# Reshaping a nanobody against CynR

The target is CynR, a helix-turn-helix transcriptional regulator from Gammaproteobacteria. The site we examine joins a surface formed by helices to a short loop and the exposed edge of a strand.

Target sequence: MLNTHHLETFKTLVETGSFTQTAQRLGLTQPAVSQHIKKLEQGLGATLLVRHGRTTELTAAGKVLVQHINELENCYARFISQWDKRIAGSKKEMDQLAVG

The binder is a nanobody of 125 residues, starting from this sequence: QVQLQESGGGLVQAGGSLRLSCTTSGFTSDLGRISWFRQAPGEEREFVGAIHIVFGSTDYADSVKGRFTISRDNAKNTFYLQMNSLKTEDTAVYYCAARDITIIDEDNPEEFFYWGQGTQVTVSS

Modelled complex:
Amino acid sequence: MLNTHHLETFKTLVETGSFTQTAQRLGLTQPAVSQHIKKLEQGLGATLLVRHGRTTELTAAGKVLVQHINELENCYARFISQWDKRIAGSKKEMDQLAVG
Amino acid sequence: QVQLQESGGGLVQAGGSLRLSCTTSGFTSDLGRISWFRQAPGEEREFVGAIHIVFGSTDYADSVKGRFTISRDNAKNTFYLQMNSLKTEDTAVYYCAARDITIIDEDNPEEFFYWGQGTQVTVSS
């Protein structure tokens, strides 16, 4: 599983469109933002960003990761929702048995 | 080439509502963020709000939170700015802007926005 903090950095970078704004929003330095992206690239075996003069562009792999980040977050949200129902339901059932 | 066209501006009384539209055309498949800005005479252009197309997240300036809402239609070529509880201070030319999801800048991404021509909103007391 890729590092979730590094994924958050990548998502924020795409959302803001700016390394500086990403660093400010996350309380990181700009080199730390770049290092998080580099770690993701190492884990995926593909580059996510490529420099073109003053700007940086997403690669094809970068676009794929953007497309799937929502699916990763949705999966986690579904897990948490089901987990809360199971734990809340189990606790309620156990509390009822202890009383009754 | 991405093109943006605003519509729906006009004259409205304070407390009223107005819905602006932003229609996008051209190479829209890579658009990542649609933003609304406004500029009153003699003032700098100010951020109003934005929606990120892929992530669905919205963001609003504090001055409009709770009164303005950004949405998109199902055809995904038109974005709306619903403005409720309008104040005279909301009087401005409103612009929509779009950013290509693939372009990331060191400091200021606004240099790479595609801009509409603007539509006038006038809120009278």
């Amino acid at each position: 599983m890729l590092n979730t903090h590094h994924l958050e950095t990548f998502k924020t970078l795409v959302e803001t469109g700016s390394f500086t704004q990403t660093a400010q929003r996350l309380g990181l330095t700009q080199p730390a933002v770049s290092q998080h992206i580099k770690k993701l690239e190492q884990g995926l075996g593909a580059t996510l960003l490529v420099r073109h003069g003053r700007t940086t562009e997403l690669t094809a792999a970068g676009k794929v990761l953007v497309q799937h980040i929502n699916e990763l977050e949705n999966c986690y949200a579904r897990f948490i929702s089901q987990w809360d129902k199971r734990i809340a339901g189990s606790k309620k059932e156990m509390d009822q048995l202890a009383v009754g | 080439q991405v093109q943006l066209q605003e519509s729906g501006g006009g004259l409205v009384q304070a407390g009223g509502s107005l819905r602006l539209s932003c229609t996008t055309s051209g190479f829209t498949s890579d658009l990542g963020r649609i933003s609304w800005f406004r500029q009153a005479p003699g003032e700098e252009r100010e951020f109003v709000g934005a929606i990120h197309i892929v992530f669905g997240s919205t963001d609003y300036a504090d001055s409009v939170k709770g009164r303005f809402t950004i949405s998109r239609d199902n055809a995904k070529n038109t974005f709306y700015l619903q403005m409720n509880s309008l104040k005279t201070e909301d009087t401005a030319v409103y612009y929509c802007a779009a950013r290509d999801i693939t372009i990331i800048d060191e400091d200021n991404p606004e240099e790479f926005f595609y801009w509409g021509q603007g539509t006038q909103v006038t809120v009278s007391s």

Numbering runs sequentially along each chain, not by an antibody scheme. The nanobody's CDR2 loop faces the target helices around V14 and V66, while CDR3 runs beside the target strand at T56 and L58. All structures and binding effects here are predicted by computer; none is measured.

Each step mutates the working design, the best nanobody so far, and only improvements are carried forward.

## P109Q

What happens when a CDR3 proline becomes glutamine? P109Q leaves predicted affinity about level. The proline rests against target S18, whereas glutamine only grazes target R54 and T55. Binder E106 now packs against S18 and hydrogen-bonds to it, which may compensate. The working design keeps proline.

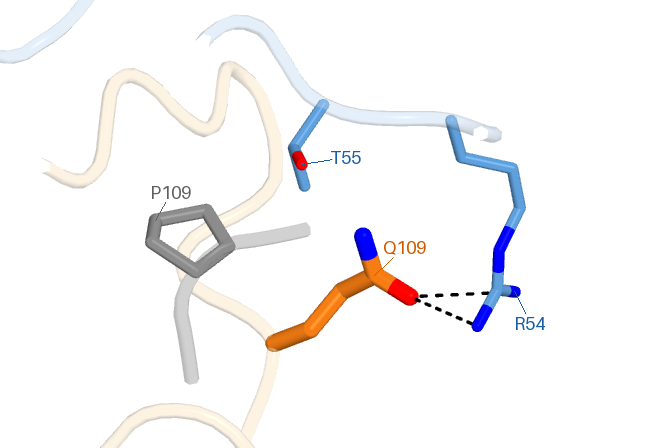
P109Q near target R54 and T55, with the old side chain in gray, the new one in orange and target residues in blue. Dashes in these pictures mark polar contacts in a single prediction; the text goes by what most predictions agree on, which may be fewer bonds.

## R99W and I101M

How does CDR3 take to tryptophan at 99 and methionine at 101? The pair underperforms in silico. Binder R99 hydrogen-bonds to the backbone of target V14 and E15, and binder I101 leans on V14. Tryptophan may be unable to reproduce those bonds, but the variant cannot be placed reliably, so its contacts are unknown.

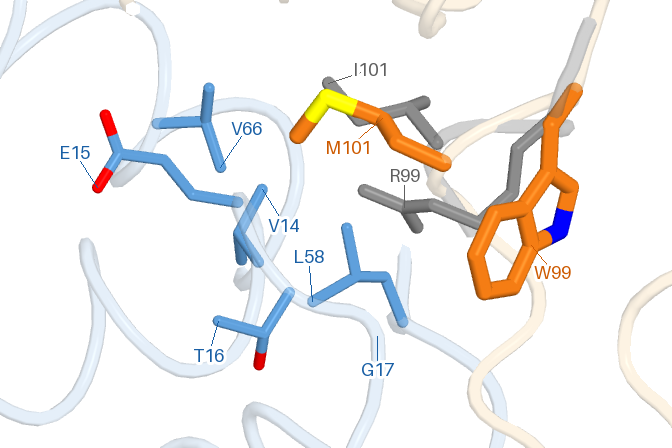
R99W and I101M beside target V14, E15, L58 and V66.

## V54L and E106A

Suppose we enlarge a CDR2 valine with V54L and trim a CDR3 glutamate with E106A: what follows? The calculation has no real preference, so neither is kept. Leucine meets target V66 as valine does. Alanine gives up a hydrogen bond to target Q30, while binder D105 gains contact with target F19. That hydrogen bond appears dispensable here.

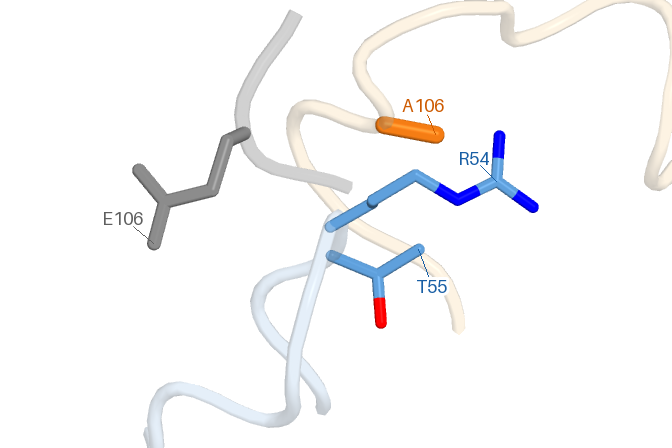
E106A with target R54 and T55.

## I104T

What does a hydroxyl group do at CDR3 position 104? I104T is predicted to diminish binding. Isoleucine nestles among target L13, G17, F19 and T56, and its backbone pairs with that of T56. No dependable pose emerges for threonine. It is similarly branched but smaller and polar, which suggests that this patch prefers hydrocarbon.

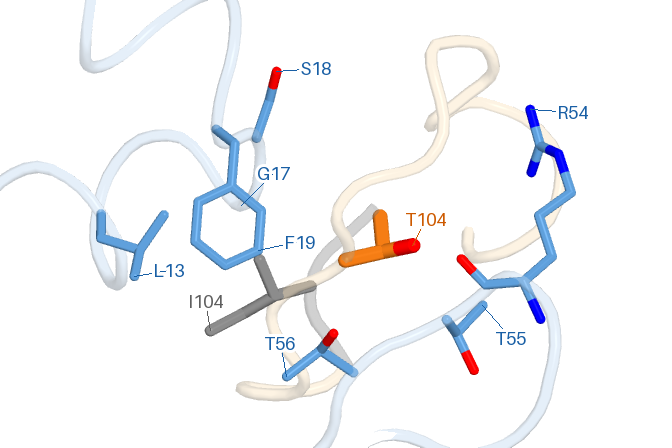
I104T overlaid on the earlier pose, among target L13, G17, F19 and T56.

## F55Q and I104A

What if F55Q in CDR2 accompanies I104A in CDR3? Predicted affinity falls sharply, and the complex is left uncertain. The binder's F55 ring lies across target K11, V14, E15, V66, I69 and N70, bridging two helices. Glutamine replaces that ring with an amide while alanine removes most of side chain 104, so both patches probably lose nonpolar packing.

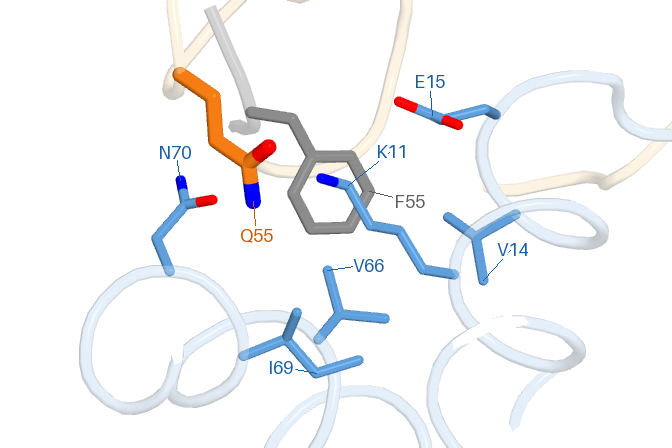
F55Q overlaid on the earlier pose, facing target V14, E15, V66 and I69.

## R99T and T102D

Where does a more negative CDR3 lead, through R99T and T102D? The calculation strongly disfavors it and finds no convincing pose. Binder T102 pairs its backbone with target L58 and touches target K63. An aspartate near that lysine might look attractive, but charge is costly to shield from water, and threonine lacks the reach of binder R99. Either mutation could be responsible.

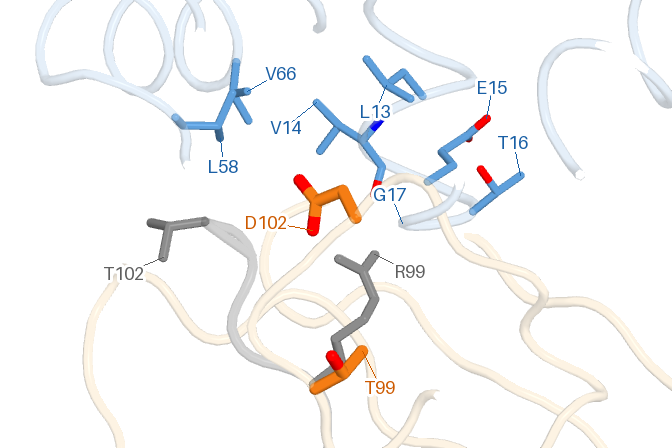
R99T and T102D on the earlier pose, near target V14, E15 and L58.

## R99E, I101L, I104M and E111G

How does CDR3 fare with R99E, I101L, I104M and E111G together? The combination is expected to hurt. Glutamate cannot donate the hydrogen bonds that binder R99 offers the target backbone, and glycine cannot keep binder E111's salt bridge to target R54. The other swaps stay nonpolar but alter shape. Without a trustworthy pose, these remain possible causes only.

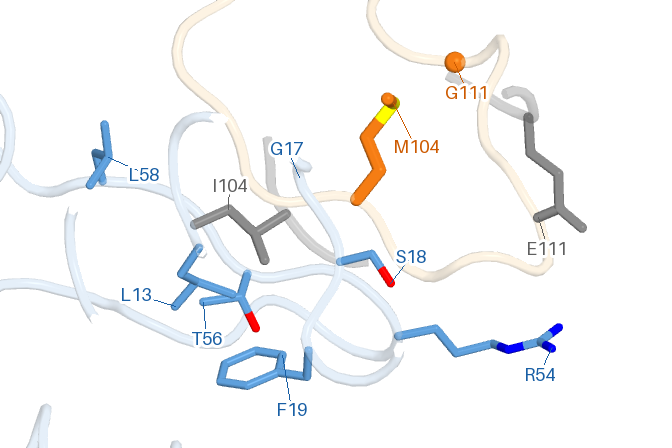
I104M and E111G with target L13, F19, R54 and T56.

## I101L and T102S

What comes of two conservative neighbors, I101L and T102S? Predicted binding is essentially unchanged, and the working design stays. Leucine still touches target V14. Serine loses the packing on target K63 but retains the backbone bond to L58. Elsewhere, binder L31 gains contact with target V66, while binder F55 loses target I69 and binder D105 loses its bond to target G17.

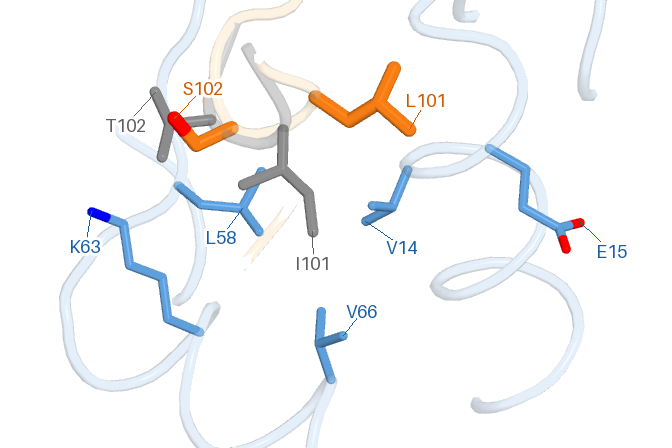
I101L and T102S beside target V14, L58 and K63.

## F55Y and T102R

And if we add bulk through F55Y and T102R? This variant is disfavored by the calculation, with no settled placement. Tyrosine brings a hydroxyl toward the largely nonpolar patch around target V14 and V66, and arginine brings positive charge near target K63. Both are plausible liabilities that this step cannot separate.

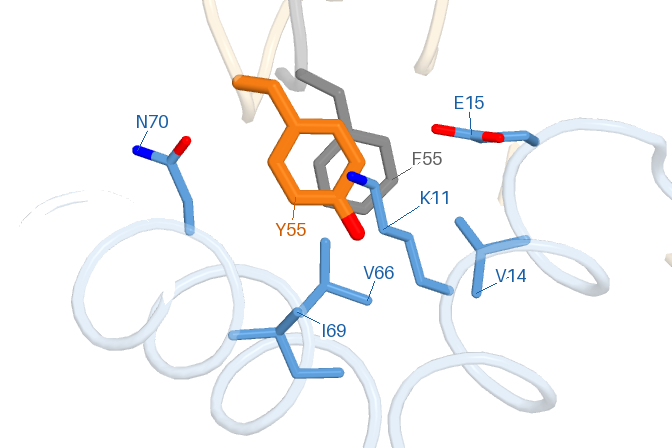
F55Y against target K11, V14, V66 and N70.

## F55A

What is the effect of alanine alone at CDR2 position 55? With F55A, predicted affinity falls. Although the new pose is uncertain, the mutation isolates the ring's contribution. A methyl group presumably cannot span the distance from target V14 to V66 and I69.

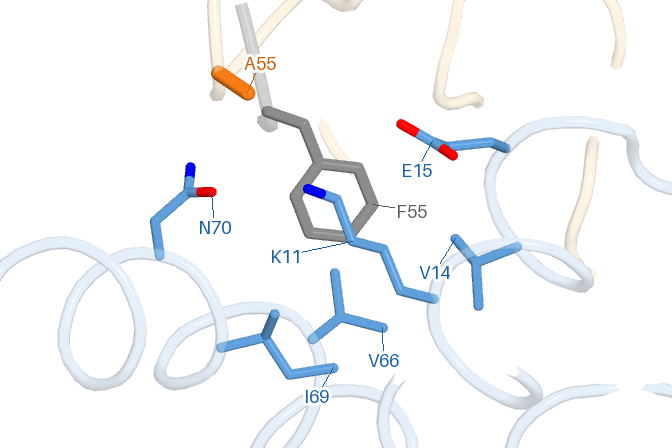
F55A laid over the earlier pose, with target V14, V66 and I69.

## S57L, R99T, I103Q and P109L

How do S57L in CDR2 and R99T, I103Q and P109L in CDR3 add up? They underperform badly in silico, yielding no reliable complex. Leucine cannot keep binder S57's hydrogen bond to target E15, and binder R99 is again replaced. Binder I103 only brushes the target, and position 109 has tolerated glutamine, so suspicion falls tentatively on the lost hydrogen bonds.

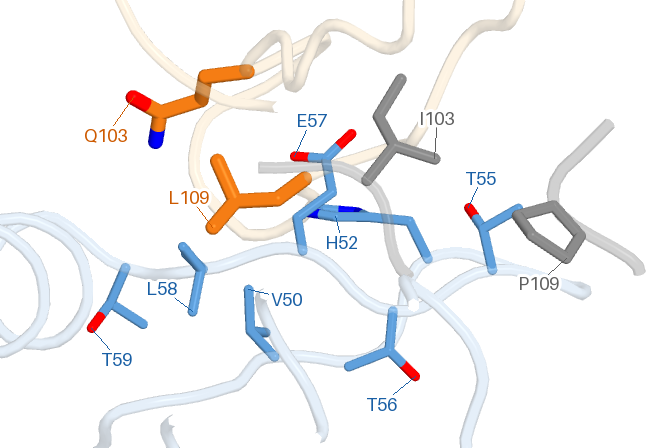
I103Q and P109L on the earlier pose, along target T55, T56, E57 and L58.

## F55P and T102S

What about proline at 55, paired with serine at 102? F55P with T102S is predicted to diminish binding, and the pose is unresolved. Serine has already appeared in a neutral pair, so proline is the likelier cause. It removes the ring that covers the target helices and may also bend CDR2.

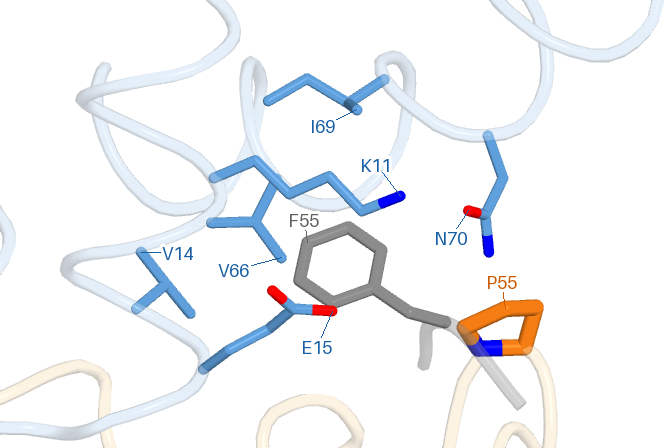
F55P superimposed on the earlier pose, near target V14, E15 and V66.

## F55L, S57R, R99Q and D107K

Which way do F55L, S57R, R99Q and D107K move the design? Predicted affinity drops, and no clear pose results. Leucine offers the target helices less surface than phenylalanine, and the changes at binder 57 and 99 may disturb bonds to target E15. Binder D107 has no consistent partner at this stage. No single mutation can take the blame.

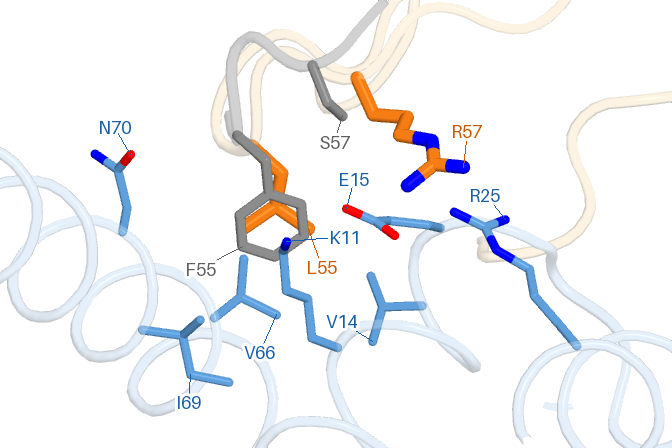
F55L and S57R with target V14, E15, R25 and V66.

## T102Q and D105V

What do glutamine at 102 and valine at 105 bring to CDR3? T102Q with D105V is predicted to boost binding greatly, and both enter the working design. Glutamine keeps the backbone bond to target L58 and the contact with K63, and adds packing against L58. Valine keeps the backbone bond to target G17 but exchanges a salt bridge with target R54 for packing on T55.

Exposed salt bridges often contribute little because water competes for both charges. Added packing may be worth more here, though the credit belongs to the pair.

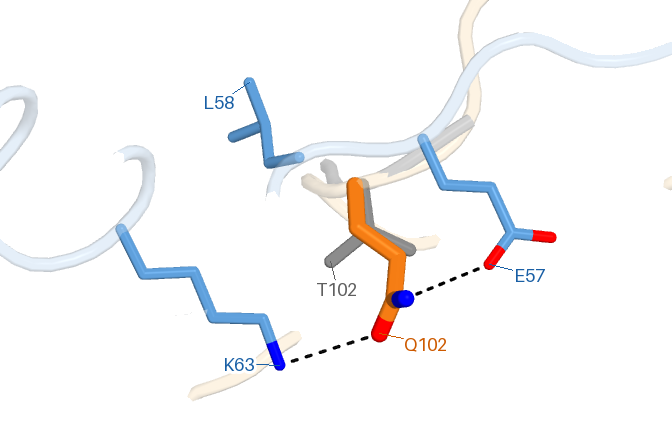
T102Q beside target E57, L58 and K63.

## I104N

How does this new working design respond to asparagine at 104? I104N is expected to hurt severely. Asparagine is close to isoleucine in size, but its amide would face target L13 and F19. The variant has no credible pose; as with threonine, polarity is the likely problem.

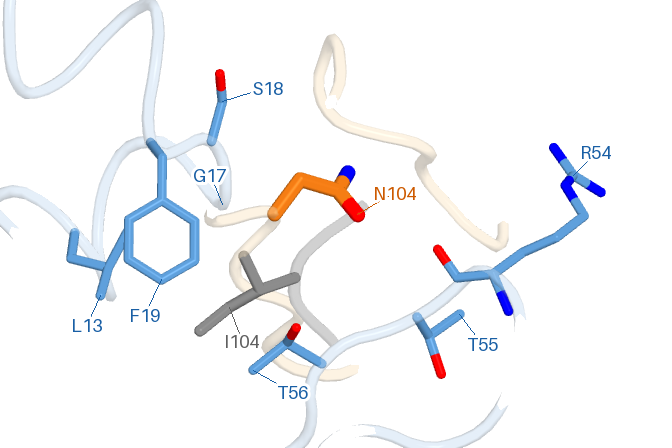
I104N on the earlier pose, among target L13, G17, F19 and T56.

## F112Q

What happens when a phenylalanine late in CDR3 becomes glutamine? F112Q underperforms by a wide margin in silico. In the working design the ring lies against target R54 and T55, whereas glutamine scarcely reaches T55. Polar residues have carbon surfaces too, and a broad ring probably covers them better than a flexible amide.

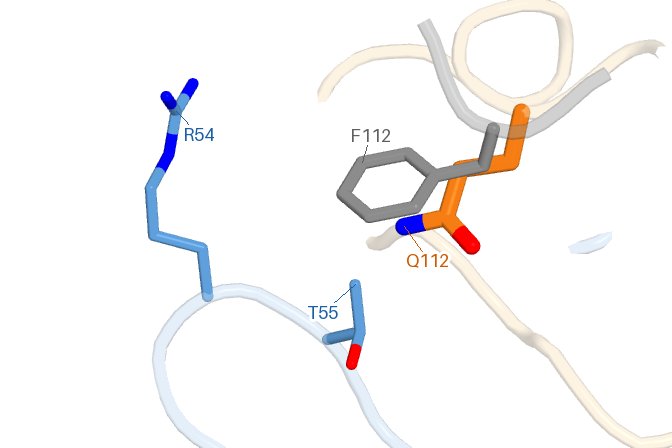
F112Q next to target R54 and T55.

## R33P and D107T

What should we expect from R33P in CDR1 with D107T in CDR3? The pair is heavily disfavored by the calculation. Binder R33 now only skims target E15 and T16, and binder D107 bonds to target R54 through its backbone. These modest contacts do not explain so large a loss. Proline may distort the nanobody, but there is no firm pose to check.

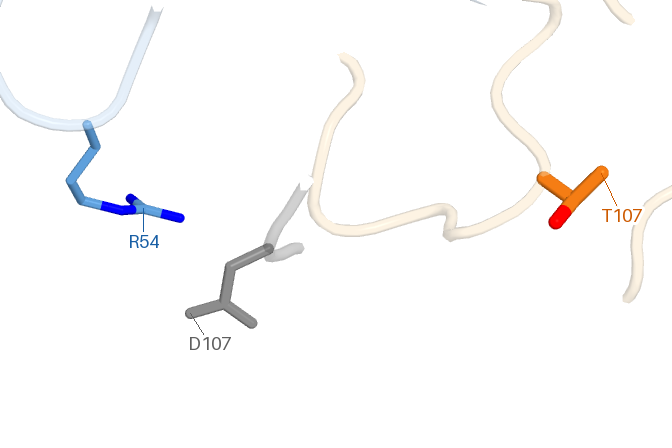
D107T overlaid on the earlier pose, beside target R54.

## E106N

What does a shorter, neutral side chain do at CDR3 position 106? E106N outperforms the working design in silico and is carried forward. By now the glutamate hydrogen-bonds to target S18, T20 and the F19 backbone. Asparagine engages the same stretch through its own backbone, including main-chain pairing with F19 and T20. Binder I104 also gains contact with target L58, suggesting that the loop seats more snugly.

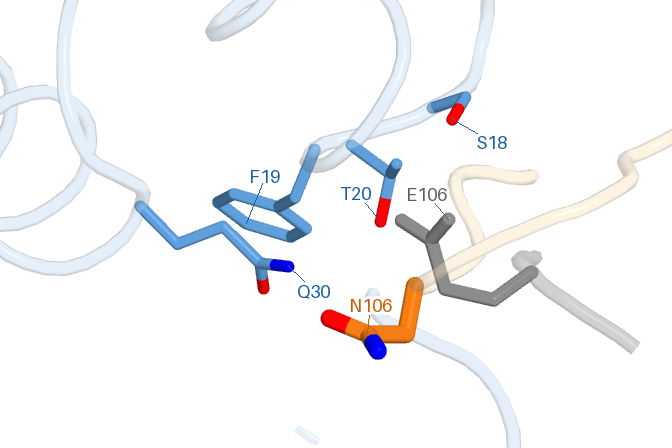
E106N with target S18, F19, T20 and Q30.

## R33K, Q102A, I104V and N106P

What results from R33K in CDR1 alongside Q102A, I104V and N106P in CDR3? Predicted affinity rises, and all four are kept. Lysine hydrogen-bonds to the backbone of target E15. Alanine loses glutamine's contacts with target K63 yet preserves the backbone pairing with L58. Valine releases target G17 and F19 but holds L13, T56 and L58, while proline trades asparagine's hydrogen bonds for packing on G17.

Binder I101 and V105 gain packing on target K63 and T55, respectively. Meanwhile binder D30 loses its salt bridge to target K63, binder H52 its contact with target E15, and binder R99 its bond to target V14. Proline may stiffen the loop usefully, but no mutation's share is isolated.

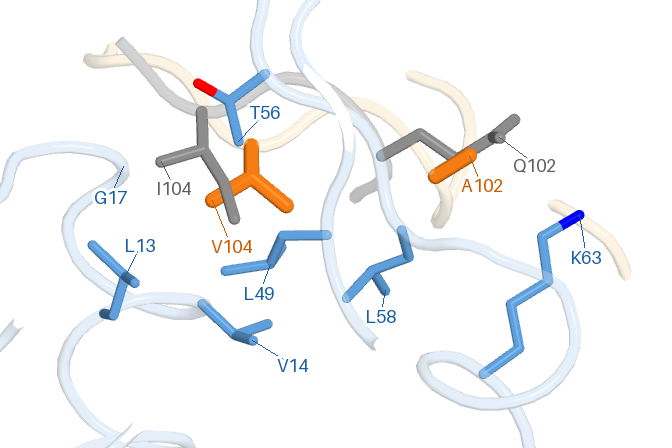
Q102A and I104V among target L13, T56, L58 and K63.

## What CynR wants from a binder

The best design overall carries R33K, T102A, I104V, D105V and E106P relative to the start. It far outperforms that start in silico, and its interface is predicted with confidence.

Final sequence: QVQLQESGGGLVQAGGSLRLSCTTSGFTSDLGKISWFRQAPGEEREFVGAIHIVFGSTDYADSVKGRFTISRDNAKNTFYLQMNSLKTEDTAVYYCAARDIAIVVPDNPEEFFYWGQGTQVTVSS

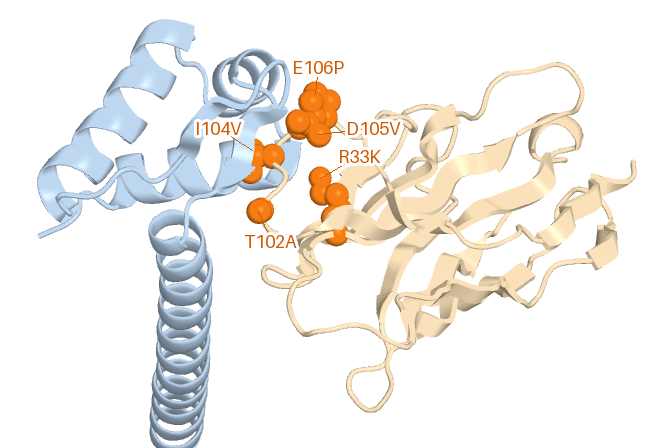
The whole final complex, with the target in pale blue, the binder in pale orange and side chains that differ from the start as orange spheres.

The predictions favor two nonpolar anchors: phenylalanine at binder 55, across the target helices, and isoleucine or valine at binder 104, against target L13 and T56. They also favor phenylalanine over glutamine at binder 112, although that ring is not among the final model's main contacts.

Along the target strand, they favor backbone pairing from binder 102 and 104 to target L58 and T56. Position 102 accepts several uncharged side chains, and the best designs replace the acids at 105 and 106 with valine and with asparagine or proline. Around this core, the final model has binder K33 and S57 bonding to target E15, with salt bridges from binder D59 to target R25 and binder E111 to target R54.

The calculations argue most directly against polar residues at binder 104 and against removing the rings at 55 or 112. Every variant that replaces binder R99, puts a charge at 102 or places proline at 33 is also disfavored, but those mutations always come with others, so treat them as cautions.